# Side-chain changes in a minibinder against a peptidase A2 domain-containing protein

The starting design was a helical minibinder of 87 residues, set against a peptidase A2 domain-containing protein, of which the sequence shown may be a single domain.

Target sequence: MEIEFDFREEQSRIFGQILRPVAEVTFINNEKEVLEYPYVDSGADISLIPKSVGNFLGFEIGKADEITEIKGIGERGVPIIIKKAKIRIGEKLFETRIAWALIEEVPLLLGRTDVFNLFDICFEKNKKTIFSE

Starting binder sequence: SLERANRRRQEALSRMEAEIREYEARWGKGAGEPPDEDDALERRIAKAELRAYRGILSRGEPDEAPAVARHRRRLLRKAERLLRLLQ

Here is the predicted structure of the unmutated complex.
């Protein structure tokens, strides 16, 4: 299976028009589904979804959940809870671990854990992200 | 543009402010001992969020408008106070 996603055009205050790699990813928990367009981020240890996306998927925080922190570049830590969900990319449906952020001010990311071992991922110049098995 | 950037900054501050005001309503006059396990869990969640907000609010952007800076600093003081109350 091979599937391509065009880079998404975004505006940068400093650099003008810029193109960023995104993928079309369906996140699935039980009967709930949401289609999102995370950045494909080979530098992210795990996929990251903001608070509202996890709420929509029906994720909840219970007494047994462990709140941990992930850090990116800079000093800001992000409080997260790791949840298992299914995701679909193209025709491939698989279980993956997802960092559900407890704050909204985070990027939506497709990260390495449970994902990057399943695909060869290629950035075709500044134009397309290609997923192949 | 600079105006759009500052509008986006104010929108983020308003979202954080709404959560901070909820925490102030619950714990602003003093937290005391948690009355039950649900309150204890909610305090764990609030502390994690407030620590993240403290980090975000501690840094200003070089081109932020003065009104944005004042709002950000006000929220920082509120977050820091709540963290002291909840420790």
């Amino acid at each position: 299976m091979e599937i391509e996603f065009d880079f998404r055009e975004e505006q940068s205050r400093i650099f003008g028009q810029i193109l960023r790699p995104v993928a079309e990813v369906t996140f699935i928990n039980n009967e709930k589904e949401v289609l999102e367009y995370p950045y494909v981020d080979s530098g992210a240890d795990i996929s990251l979804i903001p608070k509202s996306v996890g709420n929509f998927l029906g994720f909840e925080i219970g007494k047994a959940d462990e709140i941990t922190e992930i850090k990116g570049i800079g000093e800001r830590g992000v409080p997260i809870i790791i949840k298992k969900a299914k995701i679909r990319i193209g025709e491939k449906l698989f279980e993956t671990r997802i960092a559900w952020a407890l704050i909204e001010e985070v990027p939506l990311l497709l990260g390495r854990t449970d994902v990057f071992n399943l695909f060869d991922i290629c950035f075709e110049k500044n134009k397309k992200t290609i997923f192949s098995e | 543009s600079l105006e759009r950037a500052n509008r986006r900054r104010q929108e983020a501050l308003s979202r954080m402010e709404a959560e901070i005001r909820e925490y102030e309503a619950r714990w602003g006059k003093g937290a005391g001992e948690p009355p039950d396990e649900d309150d204890a869990l909610e305090r764990r969640i609030a502390k994690a969020e407030l620590r993240a907000y403290r980090g975000i609010l501690s840094r200003g952007e070089p081109d932020e408008a003065p009104a944005v800076a004042r709002h950000r600093r006000r929220l920082l003081r509120k977050a820091e106070r709540l963290l002291r109350l909840l420790q």

The binder's second helix supplied most of the interface. Its L41 lay against target I61, G62 and K63, I45 against I61, A48 against P79, A52 against P79 and I103, Y53 against I103, and I56 against R76. Binder R44 hydrogen-bonded to the backbone of target D65. Salt bridges joined binder R15 to target E105, binder E19 and E49 to target K51, binder E37 to target K63, and binder D63 to target R13.

All structures and outcomes here are computer predictions of binding, not measurements. Each mutant was built from the best design so far and compared with it, and mutated positions always belong to the binder.

## 1. M16→Y

M16, in the first helix, only grazed target E105. With tyrosine there, the modelled interaction became much weaker, and the binder could not be placed reliably on the target. A rigid aromatic ring may not fit where a slender, flexible methionine did, although so light a contact hardly explains the size of the loss.

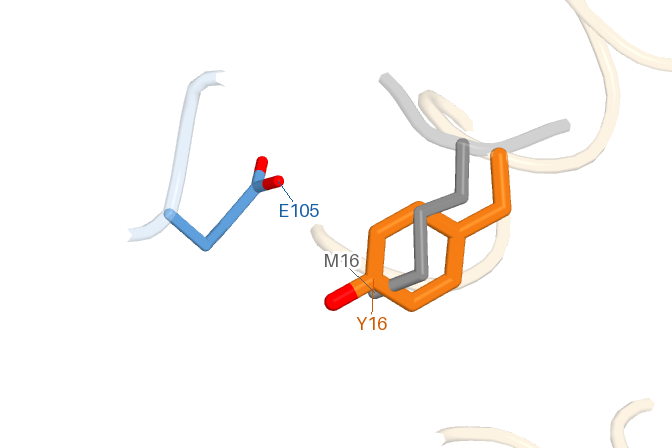
Binder M16→Y beside target E105, with the old side chain in gray, the new one in orange and target residues in blue. Each close-up shows one of several predicted models, with close polar atoms joined by dashes; the text counts only contacts that most of the models share.

## 2. I45→V

I45, in the second helix, rested against target I61. The predicted effect of shortening it to valine was positive, and the mutation was carried forward. V45 still met I61. Valine keeps the branched, nonpolar character of isoleucine with one carbon fewer, which may let the helix settle more comfortably against this hydrophobic spot.

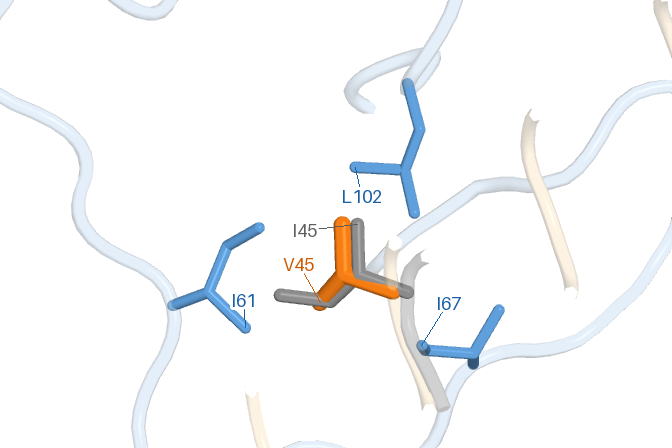
Binder I45→V with target I61, I67 and L102.

## 3. L41→D

L41 covered the target loop formed by I61, G62 and K63. By the model, the aspartate mutant was far less likely to bind. D41 touched only K63, and binder E37 lost its contact with that lysine, while R44 gained contact with target I67 and a hydrogen bond to the D65 backbone. A short, charged side chain is probably a poor cover for I61 and G62, even with a lysine nearby.

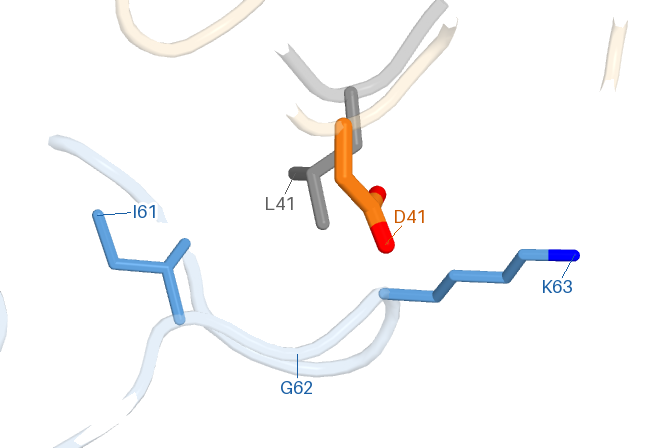
Binder L41→D with target I61, G62 and K63.

## 4. M16→H and L41→I

In the best design so far, M16 leaned on target E105 and L41 spanned target I61 to K63. Together, these mutations were expected to hurt badly. No dependable arrangement of the complex emerged. Histidine puts a ring at position 16, as tyrosine did, and isoleucine moves the branch at position 41 closer to the backbone. Either could have disturbed the fit.

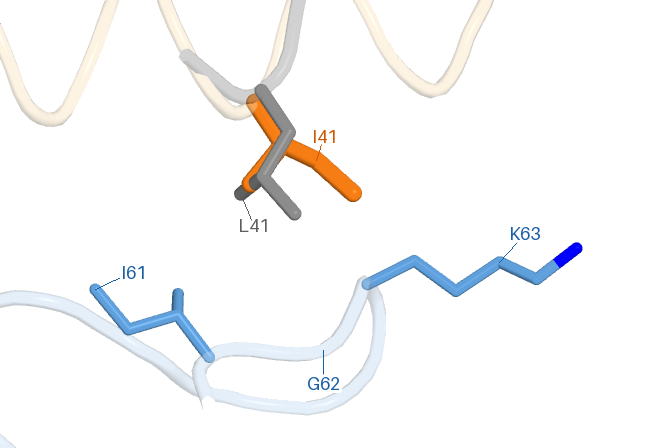
Binder L41→I, one of the paired mutations, with target I61, G62 and K63.

## 5. M16→N

Here M16, the neighbor of target E105, was changed alone to asparagine. The predicted effect was strongly negative, and the binder's position was again uncertain. Since asparagine is small, bulk alone cannot account for the results at this site. Tyrosine, histidine and asparagine all bring polar groups and lack methionine's flexible nonpolar chain, which may be needed at the interface or between the binder's own helices.

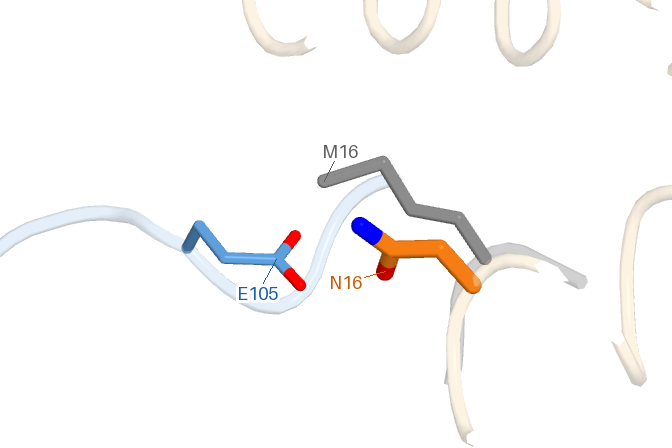
Binder M16→N beside target E105.

## 6. V45→S

V45 sat against target I61. Serine in its place made the modelled interaction much weaker. S45 merely brushed target I61, I67 and L102, and binder E37 lost contact with target K63, though R44 gained its hydrogen bond to the D65 backbone. This patch appears to need a nonpolar partner: valine was enough to fill it, whereas serine was probably too small and too polar.

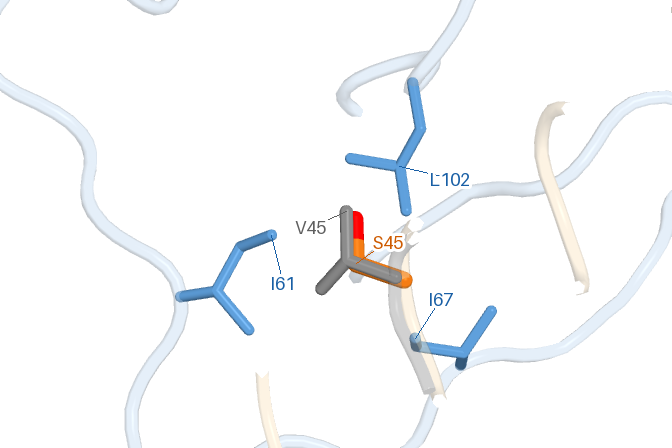
Binder V45→S with target I61, I67 and L102.

## 7. Y53→F

Y53, further along the second helix, lay on target I103. Removing its hydroxyl left the prediction essentially unchanged, and tyrosine was retained. F53 made the same contact with I103, suggesting that the ring does the work and the hydroxyl adds little.

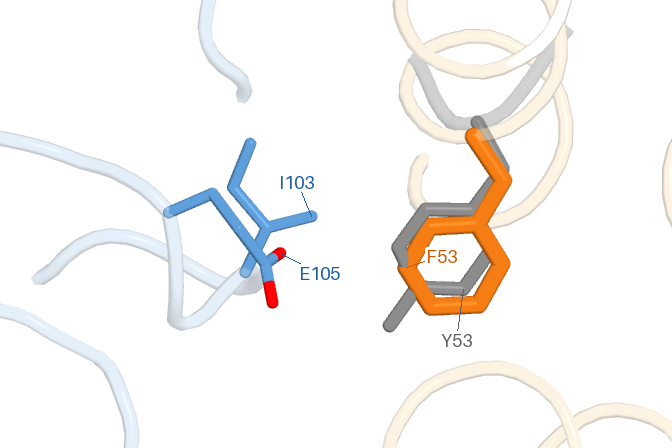
Binder Y53→F with target I103 and E105.

## 8. E37→D and E42→L

E37 touched target K63, though without the salt bridge seen in the starting design, and E42 had no consistent partner on the target. This mutant was more likely to bind, by the model, and became the best design so far. D37 both touched K63 and formed a salt bridge with it, while L42 stayed off the target. The shorter acid may hold its charge in a better position, but leucine could also have helped by stabilizing the helix, and neither mutation was tested alone.

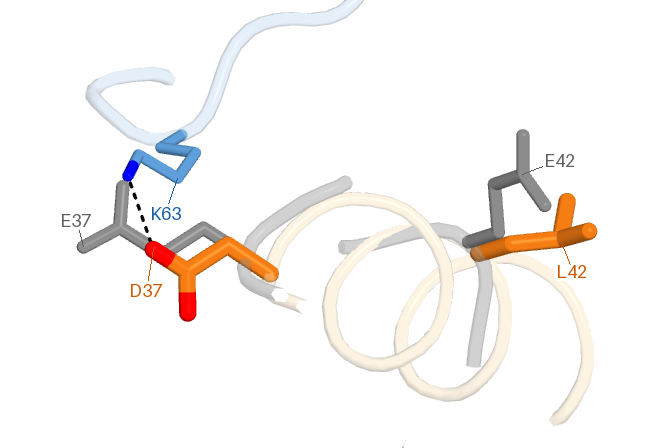
Binder E37→D and E42→L with target K63.

## 9. G55→R

G55, late in the second helix, made only glancing contact with target R76. Arginine here was expected to hurt. It nevertheless formed a salt bridge with target E69 and a hydrogen bond to the backbone of target G77, so the new contacts do not explain the result. The cost of fitting a long side chain beside R76, which carries the same charge, may have outweighed them.

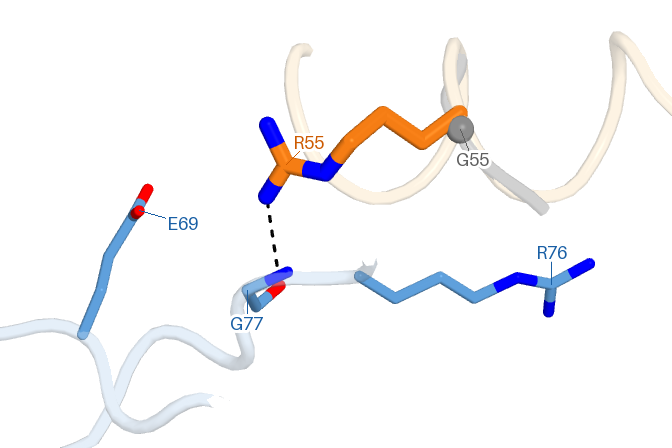
Binder G55→R with target E69, R76 and G77.

## 10. V68→I

V68, in the third helix, had no lasting contact with the target. The predicted effect of isoleucine was neutral, and the mutation was not kept. I68 also stayed clear of the target, as would be expected for a conservative change away from the interface.

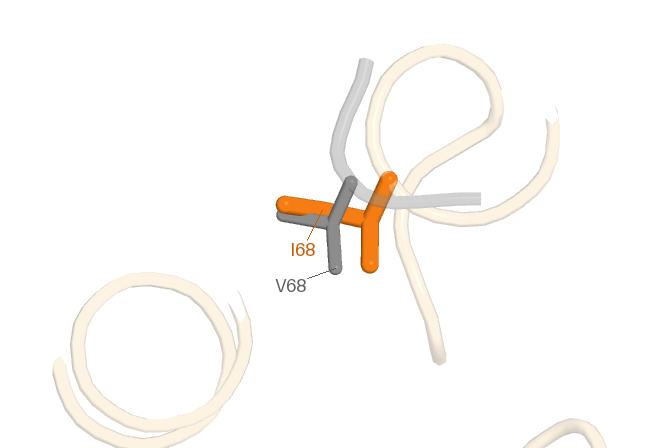
Binder V68→I, with no target residue near enough to be drawn.

## 11. R15→N

R15, in the first helix, lay against target E104 and formed a salt bridge with target E105. The modelled interaction grew weaker with asparagine. N15 scarcely reached E105, and the hydrogen bond that R44 gained to the target D65 backbone did not make up the difference. This acidic loop probably favors the length and positive charge of arginine.

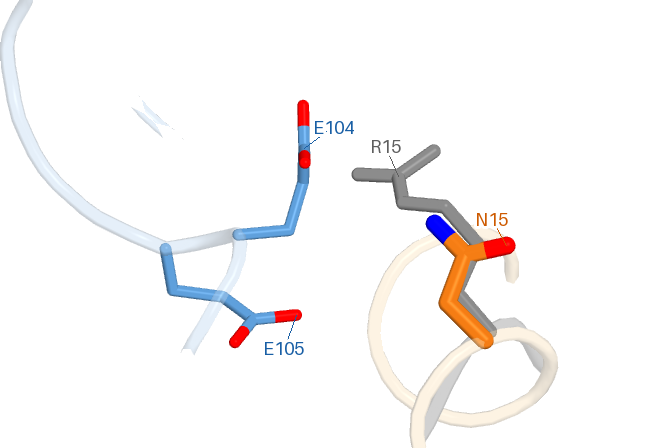
Binder R15→N with target E104 and E105.

## 12. R44→K and R59→S

At this stage R44 only skimmed target G62, K63, D65 and I67, and R59, in a binder loop, sat near the like charge of target R76. The mutant was about as likely to bind as before, by the model, and was set aside. K44 rested against I67, and S59 made no regular contact with the target. Removing a possible repulsion thus brought no net benefit, either because both changes were minor or because they offset each other.

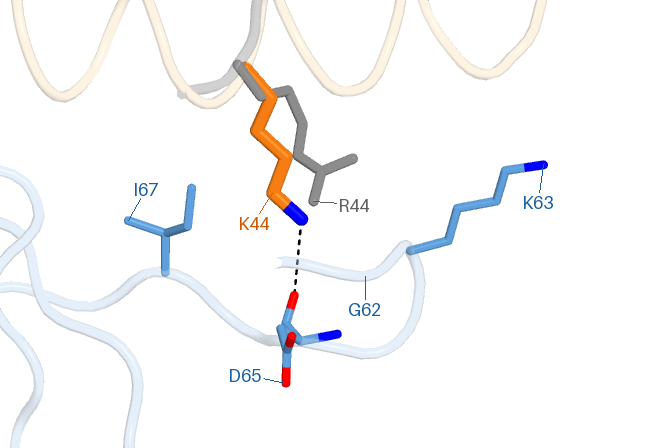
Binder R44→K, one of the paired mutations, with target G62, K63, D65 and I67.

## 13. A12→H and G55→Q

A12, in the first helix, lightly touched target E105, and G55 did the same with target R76. The combined predicted effect was sharply negative. Q55 lay against R76, but H12 found no stable partner, and binder R15 lost its salt bridge with E105. Histidine may have displaced that nearby pair, or position 55 may tolerate long side chains poorly, as the arginine mutant suggested. The two causes could not be separated.

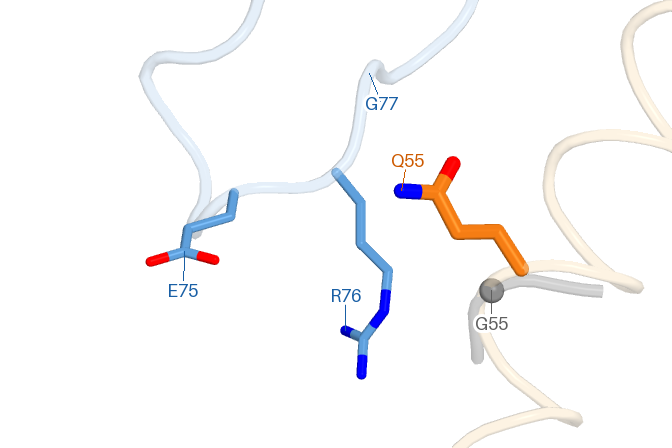
Binder G55→Q, one of the paired mutations, with target E75, R76 and G77.

## 14. A48→V

A48, in the middle of the second helix, sat against target P79. Valine was expected to hurt severely, and the complex could no longer be modelled with confidence. The helix probably approaches the proline so closely that there is room for a methyl group but not for a branched side chain.

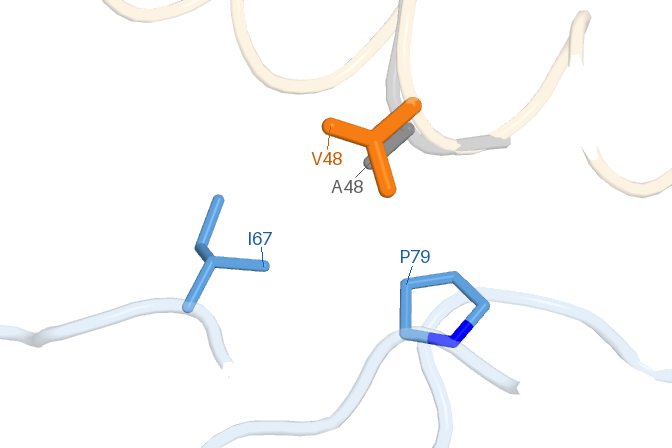
Binder A48→V with target I67 and P79.

## 15. E49→Q

E49 formed a salt bridge with target K51 and lay against target L102 and I103. Exchanging the acid for an amide made the modelled interaction stronger, and the mutation was adopted. Q49 gave up the salt bridge but kept both nonpolar contacts and hydrogen-bonded to the L102 backbone, while R44 regained its bond to the D65 backbone. Glutamine can donate a hydrogen bond, unlike charged glutamate, and is probably easier to bury beside hydrophobic residues. Target K51 still had binder E19 as a partner.

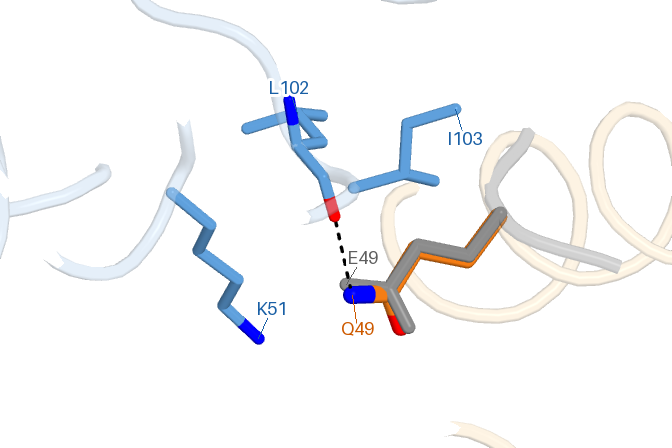
Binder E49→Q with target K51, L102 and I103.

## 16. L41→F and R84→A

L41 still covered target I61, G62 and K63, whereas R84, in the third helix, had no persistent target contact. By the model, this mutant was less likely to bind. F41 met the same loop, but binder D37 lost its contact and salt bridge with K63, and R44 lost its hydrogen bond to the D65 backbone. The larger ring may have pushed the loop away from these neighbors, although an indirect effect of R84→A was not excluded.

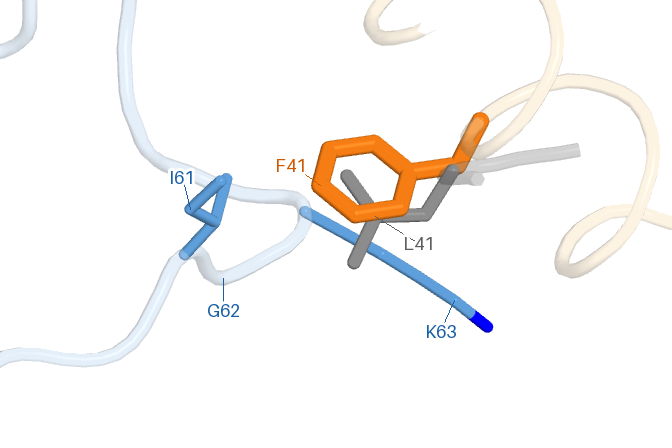
Binder L41→F, one of the paired mutations, with target I61, G62 and K63.

## The final design and what the target favors

The best design overall was the mutant from trial 15, which carried E37→D, E42→L, I45→V and E49→Q. Its predicted interaction was much stronger than that of the starting design, and its interface was modelled with confidence.

Final binder sequence: SLERANRRRQEALSRMEAEIREYEARWGKGAGEPPDDDDALLRRVAKAQLRAYRGILSRGEPDEAPAVARHRRRLLRKAERLLRLLQ

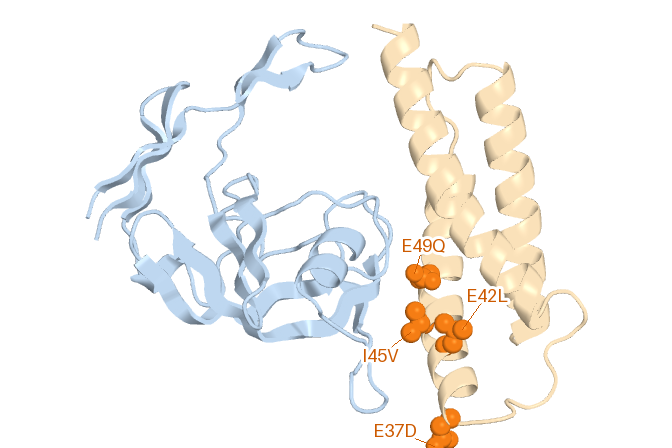
The final complex, with the target in pale blue, the binder in pale orange and side chains that differ from the start as orange spheres.

The predictions favored a closely fitted nonpolar face on the binder's second helix: leucine at 41 over target I61 to K63, valine at 45 against I61, alanine at 48 against P79, and either tyrosine or phenylalanine at 53 against I103. Binder A52, which was never varied, also met P79 and I103. At 49, a neutral amide bonded to the target L102 backbone was preferred to an acid paired with K51.

Around this face, the favored design had complementary charges, with binder R15 at target E105, E19 at K51 and D37 at K63, the last introduced together with L42. It also kept methionine at 16, where every replacement tried was in a much poorer mutant.

The predictions argued against small polar or charged residues at 41 and 45, extra bulk at 48, and loss of the long basic side chain at 15. Less certainly, they disfavored an aromatic ring at 41 and long side chains at 55. New polar contacts alone did not ensure a better prediction, and the gains came with modest changes that preserved the nonpolar fit.